A small protein that must hold a ribosomal protein faces a mixed surface. The target here is bacterial large ribosomal subunit protein uL24, and the chosen site sets greasy side chains among positive charges and exposed polar groups. A binder must bury the first, answer the second and satisfy the third, all at once. Both the structures and the verdicts on binding below are computed by a model that scores predicted interfaces; none has been measured.

Target sequence: MSTKNYTTKRFTPKFNIKKGDKVMVISGDNKGETGIVQQILTKENRAIVEGIRMVKKHIKPTENNPGGINEMEAPLHISKLMLVDPKSGKPTRIGRKEVDGKSVRVSKKSGEIIK

Starting binder, 65 residues: PYDFSPEMRRHLPFLLDIMRVLLEDYKGNISRELFRDIVDNNAGDMSDEDFENLWQYYLMKKAQQ

This is the structural model for those sequences.
């Protein structure tokens, strides 16, 4: 048994979206908005996407920062996001194919490789 | 109770989290086809049998709303 912790469960959802991907929100209050993934929160199944779901955050003053109220991106559940196909500019499902022994993502809509 | 395959049972907490979000976002009105597309896109392609079991579970949860 290679995994030691019963809580790991080998639960490794295949996150087809990663940092740097352009995505579109397909459901919920932010439907239709697009942005670049800034961070994936794998433990919460959420992503932070630039410019989407902006909320106000009260920033405490520090020695180098007077603080105030900043707008920050709140996390979105990954099921609300689809990758934007770089060729068509439309949301697409992600497939996988093997290139030179490596699994790479491809847009099912265009067949383009997603870097 | 639903008869999920061992592989699906390993992913079940993730699938149920997706289902919860879809129930909320679509107010219980998501089509079977869209539901499958979202699940397959996020959790990987599943067998028709596993998907049918998940869809029936979704319908049960929808009815409990």
């Amino acid at each position: 048994m290679s995994t030691k912790n019963y809580t790991t469960k080998r639960f490794t959802p295949k996150f087809n979206i990663k940092k740097g991907d352009k995505v579109m929100v397909i459901s919920g209050d932010n439907k239709g908005e697009t942005g670049i993934v800034q961070q994936i929160l794998t433990k919460e199944n959420r992503a932070i996407v630039e410019g989407i779901r902006m909320v106000k955050k009260h920033i405490k003053p520090t020695e180098n920062n007077p603080g105030g109220i900043n707008e920050m991106e709140a996390p979105l559940h990954i099921s609300k996001l689809m990758l934007v196909d770089p060729k068509s500019g439309k949301p697409t499902r992600i497939g996988r194919k093997e290139v030179d022994g490596k699994s790479v993502r491809v847009s099912k809509k265009s067949g383009e490789i997603i870097k | 109770p639903y008869d999920f395959s061992p592989e699906m049972r390993r992913h079940l907490p993730f699938l149920l989290d997706i289902m919860r979000v879809l129930l909320e976002d679509y107010k219980g009105n998501i089509s079977r086809e869209l539901f499958r597309d979202i699940v397959d896109n996020n959790a990987g392609d599943m067998s028709d049998e596993d998907f049918e079991n998940l869809w029936q579970y979704y319908l049960m949860k929808k009815a409990q709303q």

On the target, F11, P13 and F15 offer greasy loop surface, and I78 adds more from a helix. R10, K80, R93 and K108 bring positive charge, while S27, N45 and H77 can hydrogen bond. The starting binder lays two helices across this surface. On helix 1, F14 sits against P13, F15, N45 and I78, D17 hydrogen bonds to N45 and H77, and D25 pairs with K80. On helix 2, D37 forms a salt bridge with R93, and I38 lies against I26 and S79. This design is the first incumbent.

## Candidate 1: F14Q and D37W

Engineered into the incumbent, F14Q on helix 1 and D37W on helix 2 are together predicted to loosen binding greatly, so the incumbent stays. F14 had filled a pocket lined by target P13, F15, N45 and I78, and D37 had paired with target R93. The model finds no reliable placement for either new side chain. Losing a large aromatic group and a negative charge together plausibly hurts, but the two effects cannot be separated.

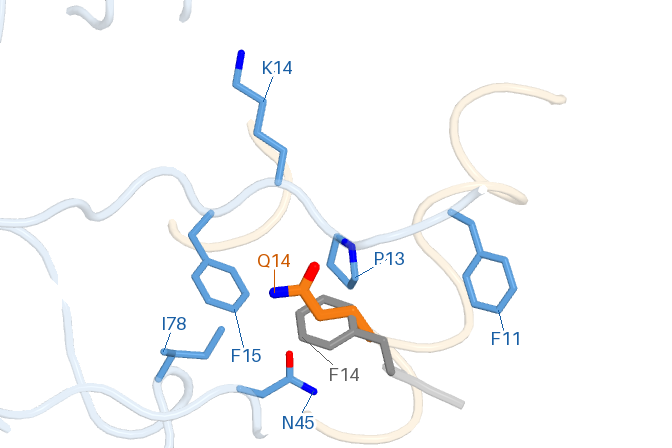
F14Q, with the old side chain in gray, the new one in orange and target residues, including P13, F15, N45 and I78, in blue. Dashes in these pictures mark polar contacts in a single prediction; the text goes by what most predictions agree on, which may be fewer bonds.

## Candidate 2: D40Q and N41L

With D40Q and N41L, neighbors on helix 2, the binder is likely on par with the incumbent, which is kept. Residue 40 has only slight contact with the target before and after. At 41, the asparagine side chain hydrogen bonds to the backbone of target I94. Leucine gives that up but gains contact with target I17, M82, L83 and I94, while the binder's own backbone still bonds to N16. Greasy contact may roughly repay the lost hydrogen bond.

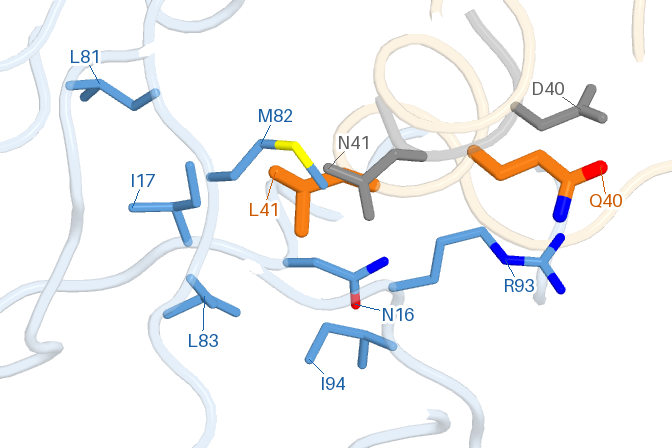
N41L and D40Q beside target residues N16, I17, M82, L83, R93 and I94.

## Candidate 3: F14Q and N41Y

The pair F14Q, on helix 1, and N41Y, on helix 2, leaves the binder's predicted hold on the target far looser than the incumbent's, and is set aside. F14 again gives up its place against P13, F15, N45 and I78, and N41 its links to N16 and I94. Neither replacement is placed reliably. Glutamine is a poor substitute for an aromatic ring among greasy neighbors, which may contribute, though tyrosine's share is unknown.

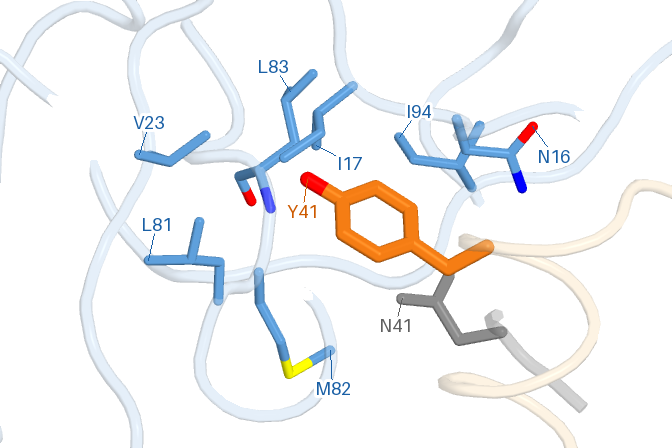
N41Y beside target residues N16, I17, M82, L83 and I94.

## Candidate 4: N41Q

Given N41Q alone on helix 2, the model would expect binding that is essentially unaltered, and the incumbent remains. The backbone bond to target N16 persists. The longer side chain trades its hydrogen bond to the backbone of I94 for bonds to the backbones of L81 and L83, and also touches I17 and M82. Glutamine keeps asparagine's amide group, which may be why the exchange comes out even.

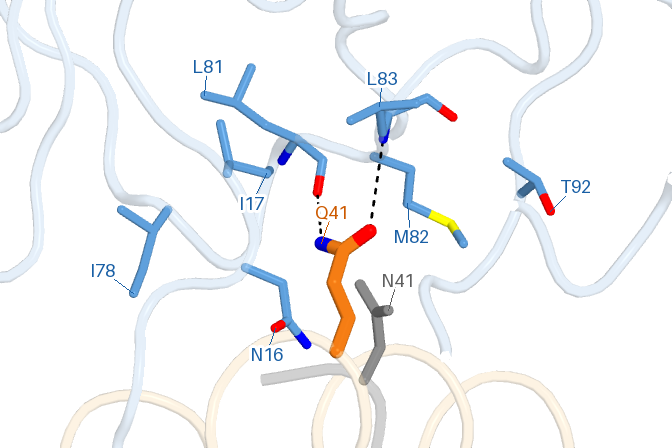
N41Q beside target residues N16, I17, L81, M82 and L83.

## Candidate 5: D37T, D40E and N41Q

Engineered into the incumbent, D37T, D40E and N41Q, all on helix 2, are together predicted to tighten binding, and this candidate becomes the new incumbent. T37 still rests against target R93 but loses the salt bridge. E40 has no steady contact. Q41 keeps the backbone bond to N16 and reaches the backbone of I94 with its side chain, also lying against that residue. The whole pose shifts, so the gain may come from the new fit; N41Q alone had shown none, and the other two changes are not separated.

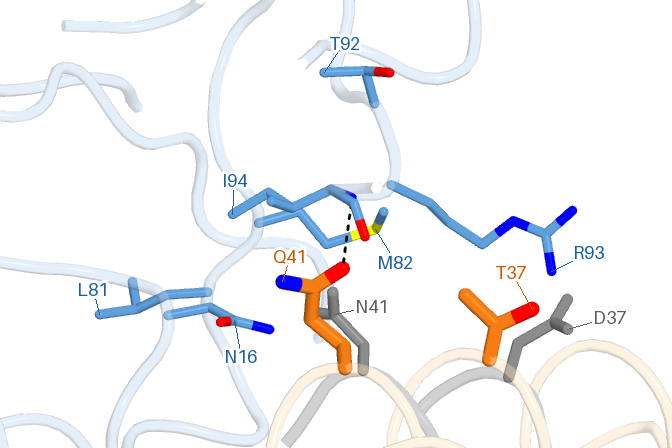
N41Q and D37T beside target residues N16, M82, R93 and I94.

## Candidate 6: D17M, L22F and I38F

With D17M and L22F on helix 1 and I38F on helix 2, the binder is likely much looser than the incumbent, which stays. D17 had hydrogen bonded to target N45 and H77, I38 had lain against I26 and S79, and L22 had grazed S79. None of the new side chains is placed reliably. Methionine cannot replace the aspartate's hydrogen bonds, and two added rings may crowd the helices, but the blame cannot be divided.

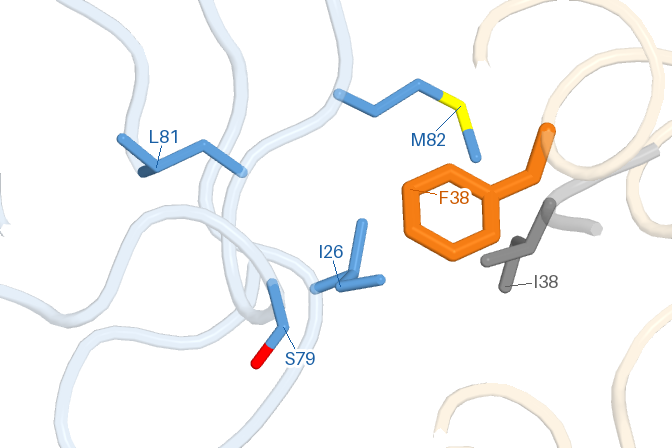
I38F beside target residues I26, S79, L81 and M82.

## Candidate 7: D25E

D25E, on helix 1, leaves the binder's predicted hold on the target looser, so the incumbent is retained. The charge survives: E25 still hydrogen bonds to target S27 and forms a salt bridge with K80. Yet D17 loses its contact with H77, and V21 its contact with K80. The added length of glutamate may disturb the fit of its neighbors.

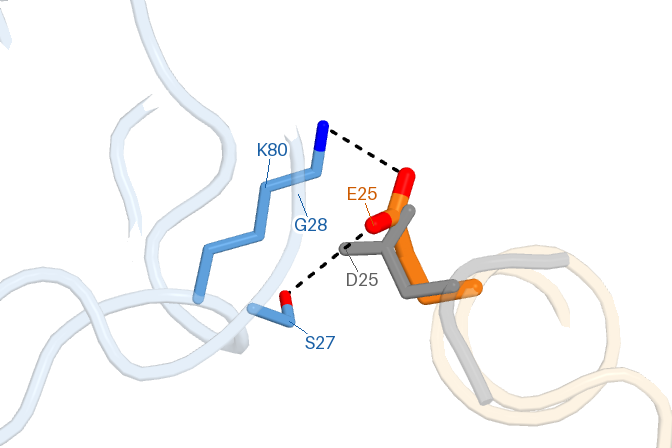
D25E beside target residues S27, G28 and K80.

## Candidate 8: N53I

Given N53I on helix 3, the model would expect improved binding, and the candidate becomes the incumbent. Residue 53 has no steady target contact before or after. Elsewhere, binder E7 gains a salt bridge with target R10 and contact with F11, while F14 loses F15 and Q41 loses its side-chain bond to I94. The new E7 salt bridge may help, but nothing links it directly to the isoleucine.

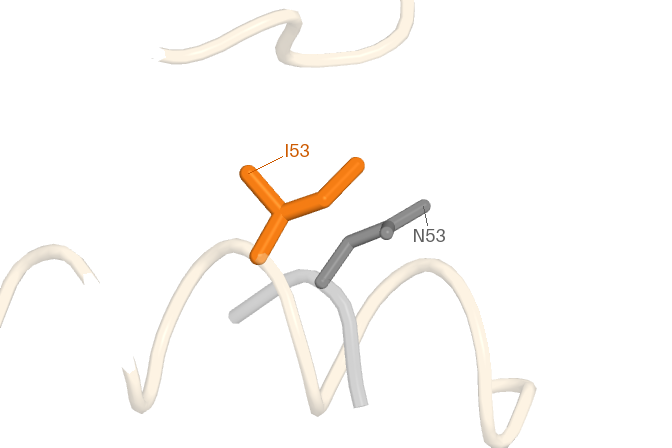
N53I on helix 3, with no target residue close enough to be drawn.

## Candidate 9: M8E and A43M

Engineered into the incumbent, M8E on helix 1 and A43M on helix 2 are together predicted to tighten binding, and they are carried forward. M8 had touched target F11; E8 still does, and adds a salt bridge with target R10. A43 had touched F11 and shared a backbone hydrogen bond with it; M43 keeps the touch only. Nearby, Y2 now bonds to R10 and F4 meets F11, while E7 gives up both residues. A negative charge facing an arginine is a plausible source of the gain, but A43M was not tested apart.

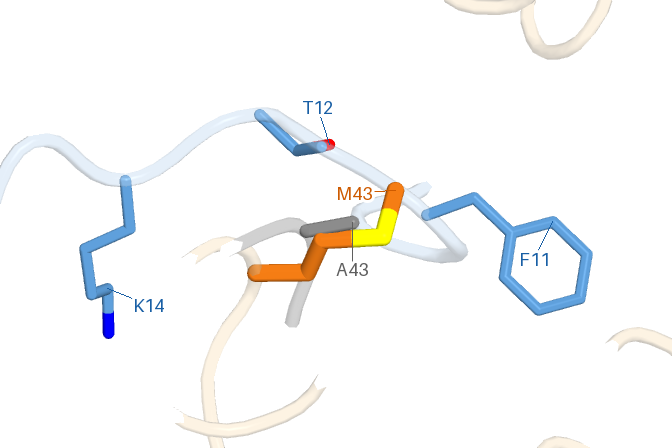
A43M beside target residues F11, T12 and K14.

## Candidate 10: Y26L

With Y26L on helix 1, the binder is likely looser than the incumbent, which is kept. The tyrosine side chain had hydrogen bonded to the backbone of target I26 and rested on S27. Leucine keeps only S27, although V21 and L22 gain contact with S79, and D25 with K80. Leucine cannot form the lost hydrogen bond, which may outweigh those gains.

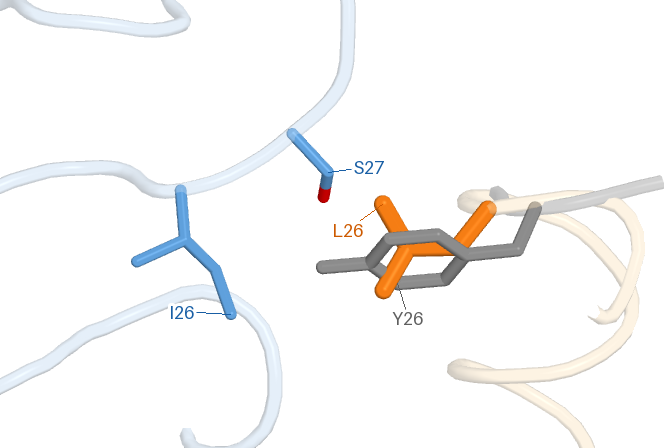
Y26L beside target residues I26 and S27.

## Candidate 11: F4V, F14Q and D50G

The trio F4V, near the start of the chain, F14Q on helix 1 and D50G on helix 3 leaves the predicted hold far looser, and the incumbent stands. F4 had met target F11, F14 had filled its usual pocket, and D50 had paired with target R10 while touching F11. No replacement is placed reliably. Each change removes bulk or charge that had faced the target, a likely but undivided cause.

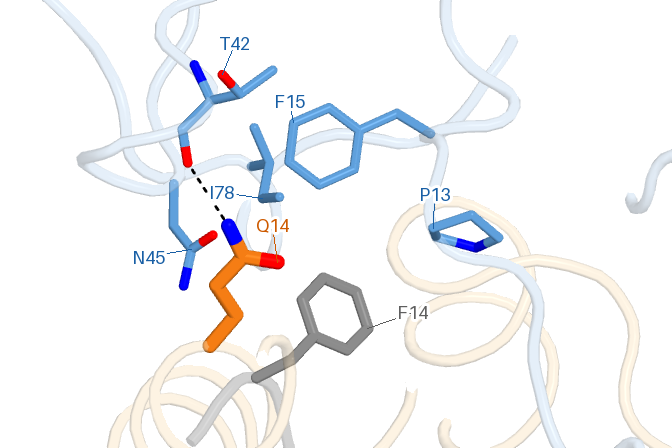
F14Q beside target residues P13, F15, N45 and I78.

## Candidate 12: I53M

Given I53M on helix 3, the model would expect diminished binding, so the incumbent stays. In the current pose I53 lies against target F11, and M53 does too. M46 also gains F11 and D50 gains contact with R10, but Y2 loses its hydrogen bond to R10. Methionine's greater flexibility may make its contact less favorable.

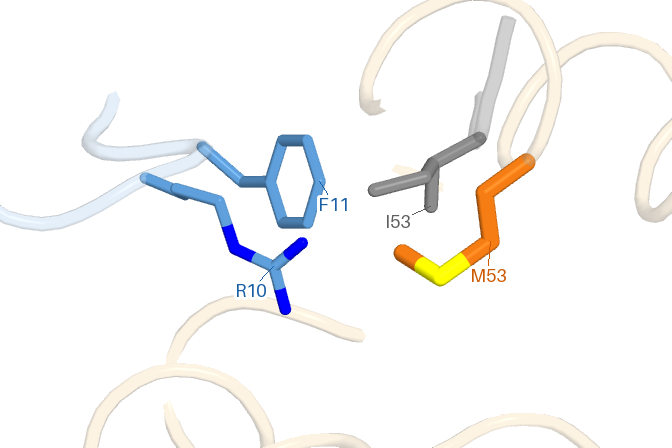
I53M beside target residues R10 and F11.

## Candidate 13: R10W

Engineered into the incumbent, R10W, at the binder's own R10 on helix 1, is predicted to preserve binding, with no gain to carry forward. Neither side chain has steady contact with the target, and the only listed loss is T37 touching M82. A position facing away from the interface would plausibly tolerate such a swap.

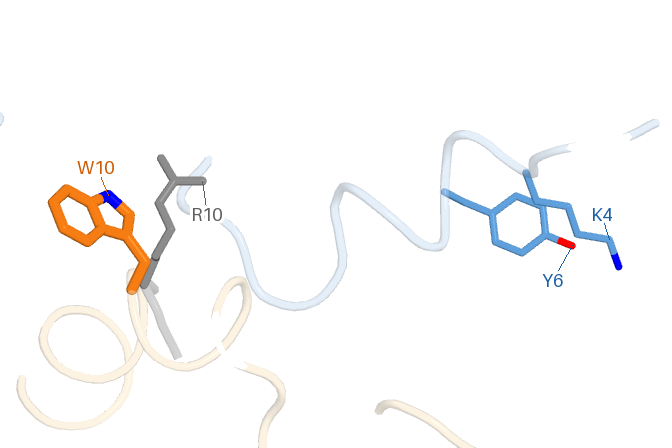
R10W on the binder, with target residues K4 and Y6.

## Candidate 14: D25F

With D25F on helix 1, the binder is likely much looser than the incumbent, which remains. D25 had hydrogen bonded to target S27 and formed a salt bridge with K80. F25 merely lies against K80. Phenylalanine has no charge to offer the lysine, the simplest explanation for the loss.

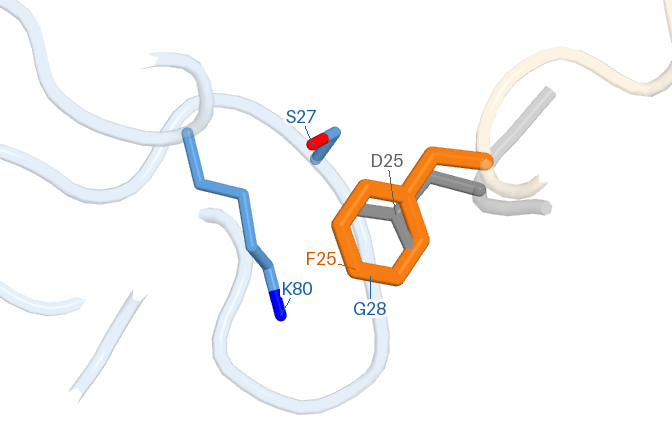
D25F beside target residues S27, G28 and K80.

## Candidate 15: I53W

I53W, on helix 3, leaves the predicted hold looser than the incumbent's, and is not kept. W53 still meets target F11, and L15 joins it, but Y2 loses its bond to R10, T37 loses M82 and D50 loses F11. The bulk of tryptophan may push these neighbors out of place.

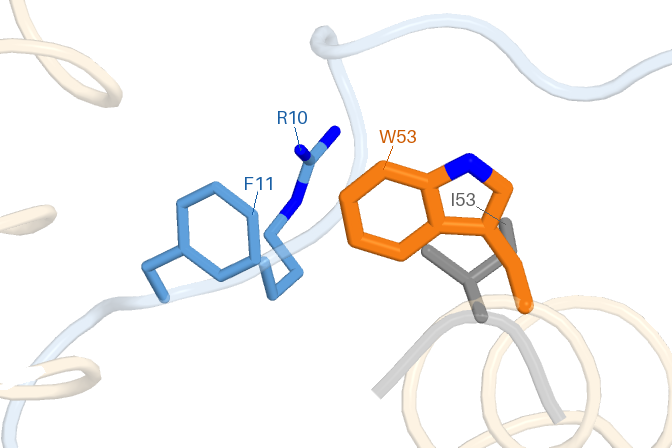
I53W beside target residues R10 and F11.

## Candidate 16: E24A

Given E24A on helix 1, the model would expect improved binding, and the candidate becomes the incumbent. Neither glutamate nor alanine has steady contact with the target, and no other contact changes. The contacts therefore do not explain the gain.

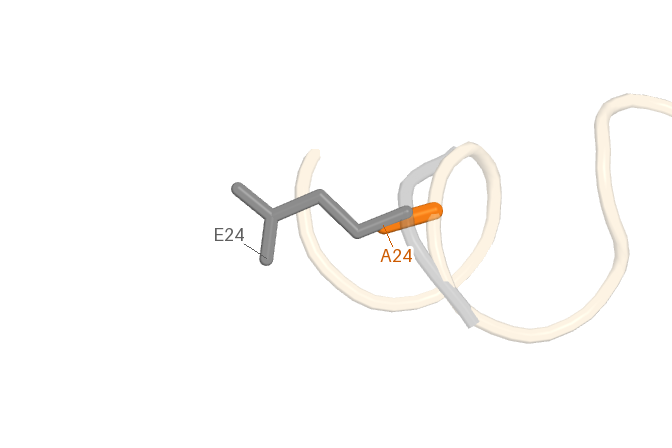
E24A on helix 1, with no target residue close enough to be drawn.

## The best design

The overall best is this last incumbent, which carries M8E, E24A, D37T, D40E, N41Q, A43M and N53I. It is predicted to bind far better than the starting design, with a confidently modeled interface.

Final binder: PYDFSPEERRHLPFLLDIMRVLLADYKGNISRELFRTIVEQNMGDMSDEDFEILWQYYLMKKAQQ

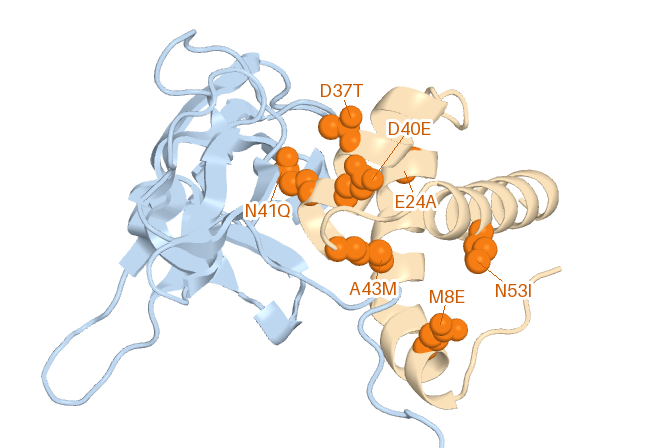
The whole final complex, with the target in pale blue, the binder in pale orange and the changed side chains as orange spheres.

## What this target wants from a binder

The predictions favor aromatic and greasy side chains around target F11, P13, F15 and I78. F14 is the central one: every candidate with F14Q fell far behind, though always with other changes alongside. F4, M43, I53 and L54 gather around F11. At 53, isoleucine is favored over asparagine, methionine and tryptophan, so more bulk is not better.

Acids suit the positive charges. E8 and D50 pair with target R10, D45 with K108, and D25 with K80. Position 25 is the best tested: glutamate is worse and phenylalanine far worse, so both charge and length appear to matter. An acid is not always needed, since D37T sits in an improved combination despite losing its salt bridge with R93.

Polar groups need partners too. Y26 is favored over leucine, and D17 bonds to N45 and H77, though its replacement was tried only in company. Position 41 is more forgiving, accepting glutamine, or leucine alongside D40Q, at little predicted cost.

What to avoid, then, is a polar side chain in the F14 pocket, a greasy one in place of D25, and extra bulk at 53. One blemish remains: binder R20 sits near target R46, like charge against like.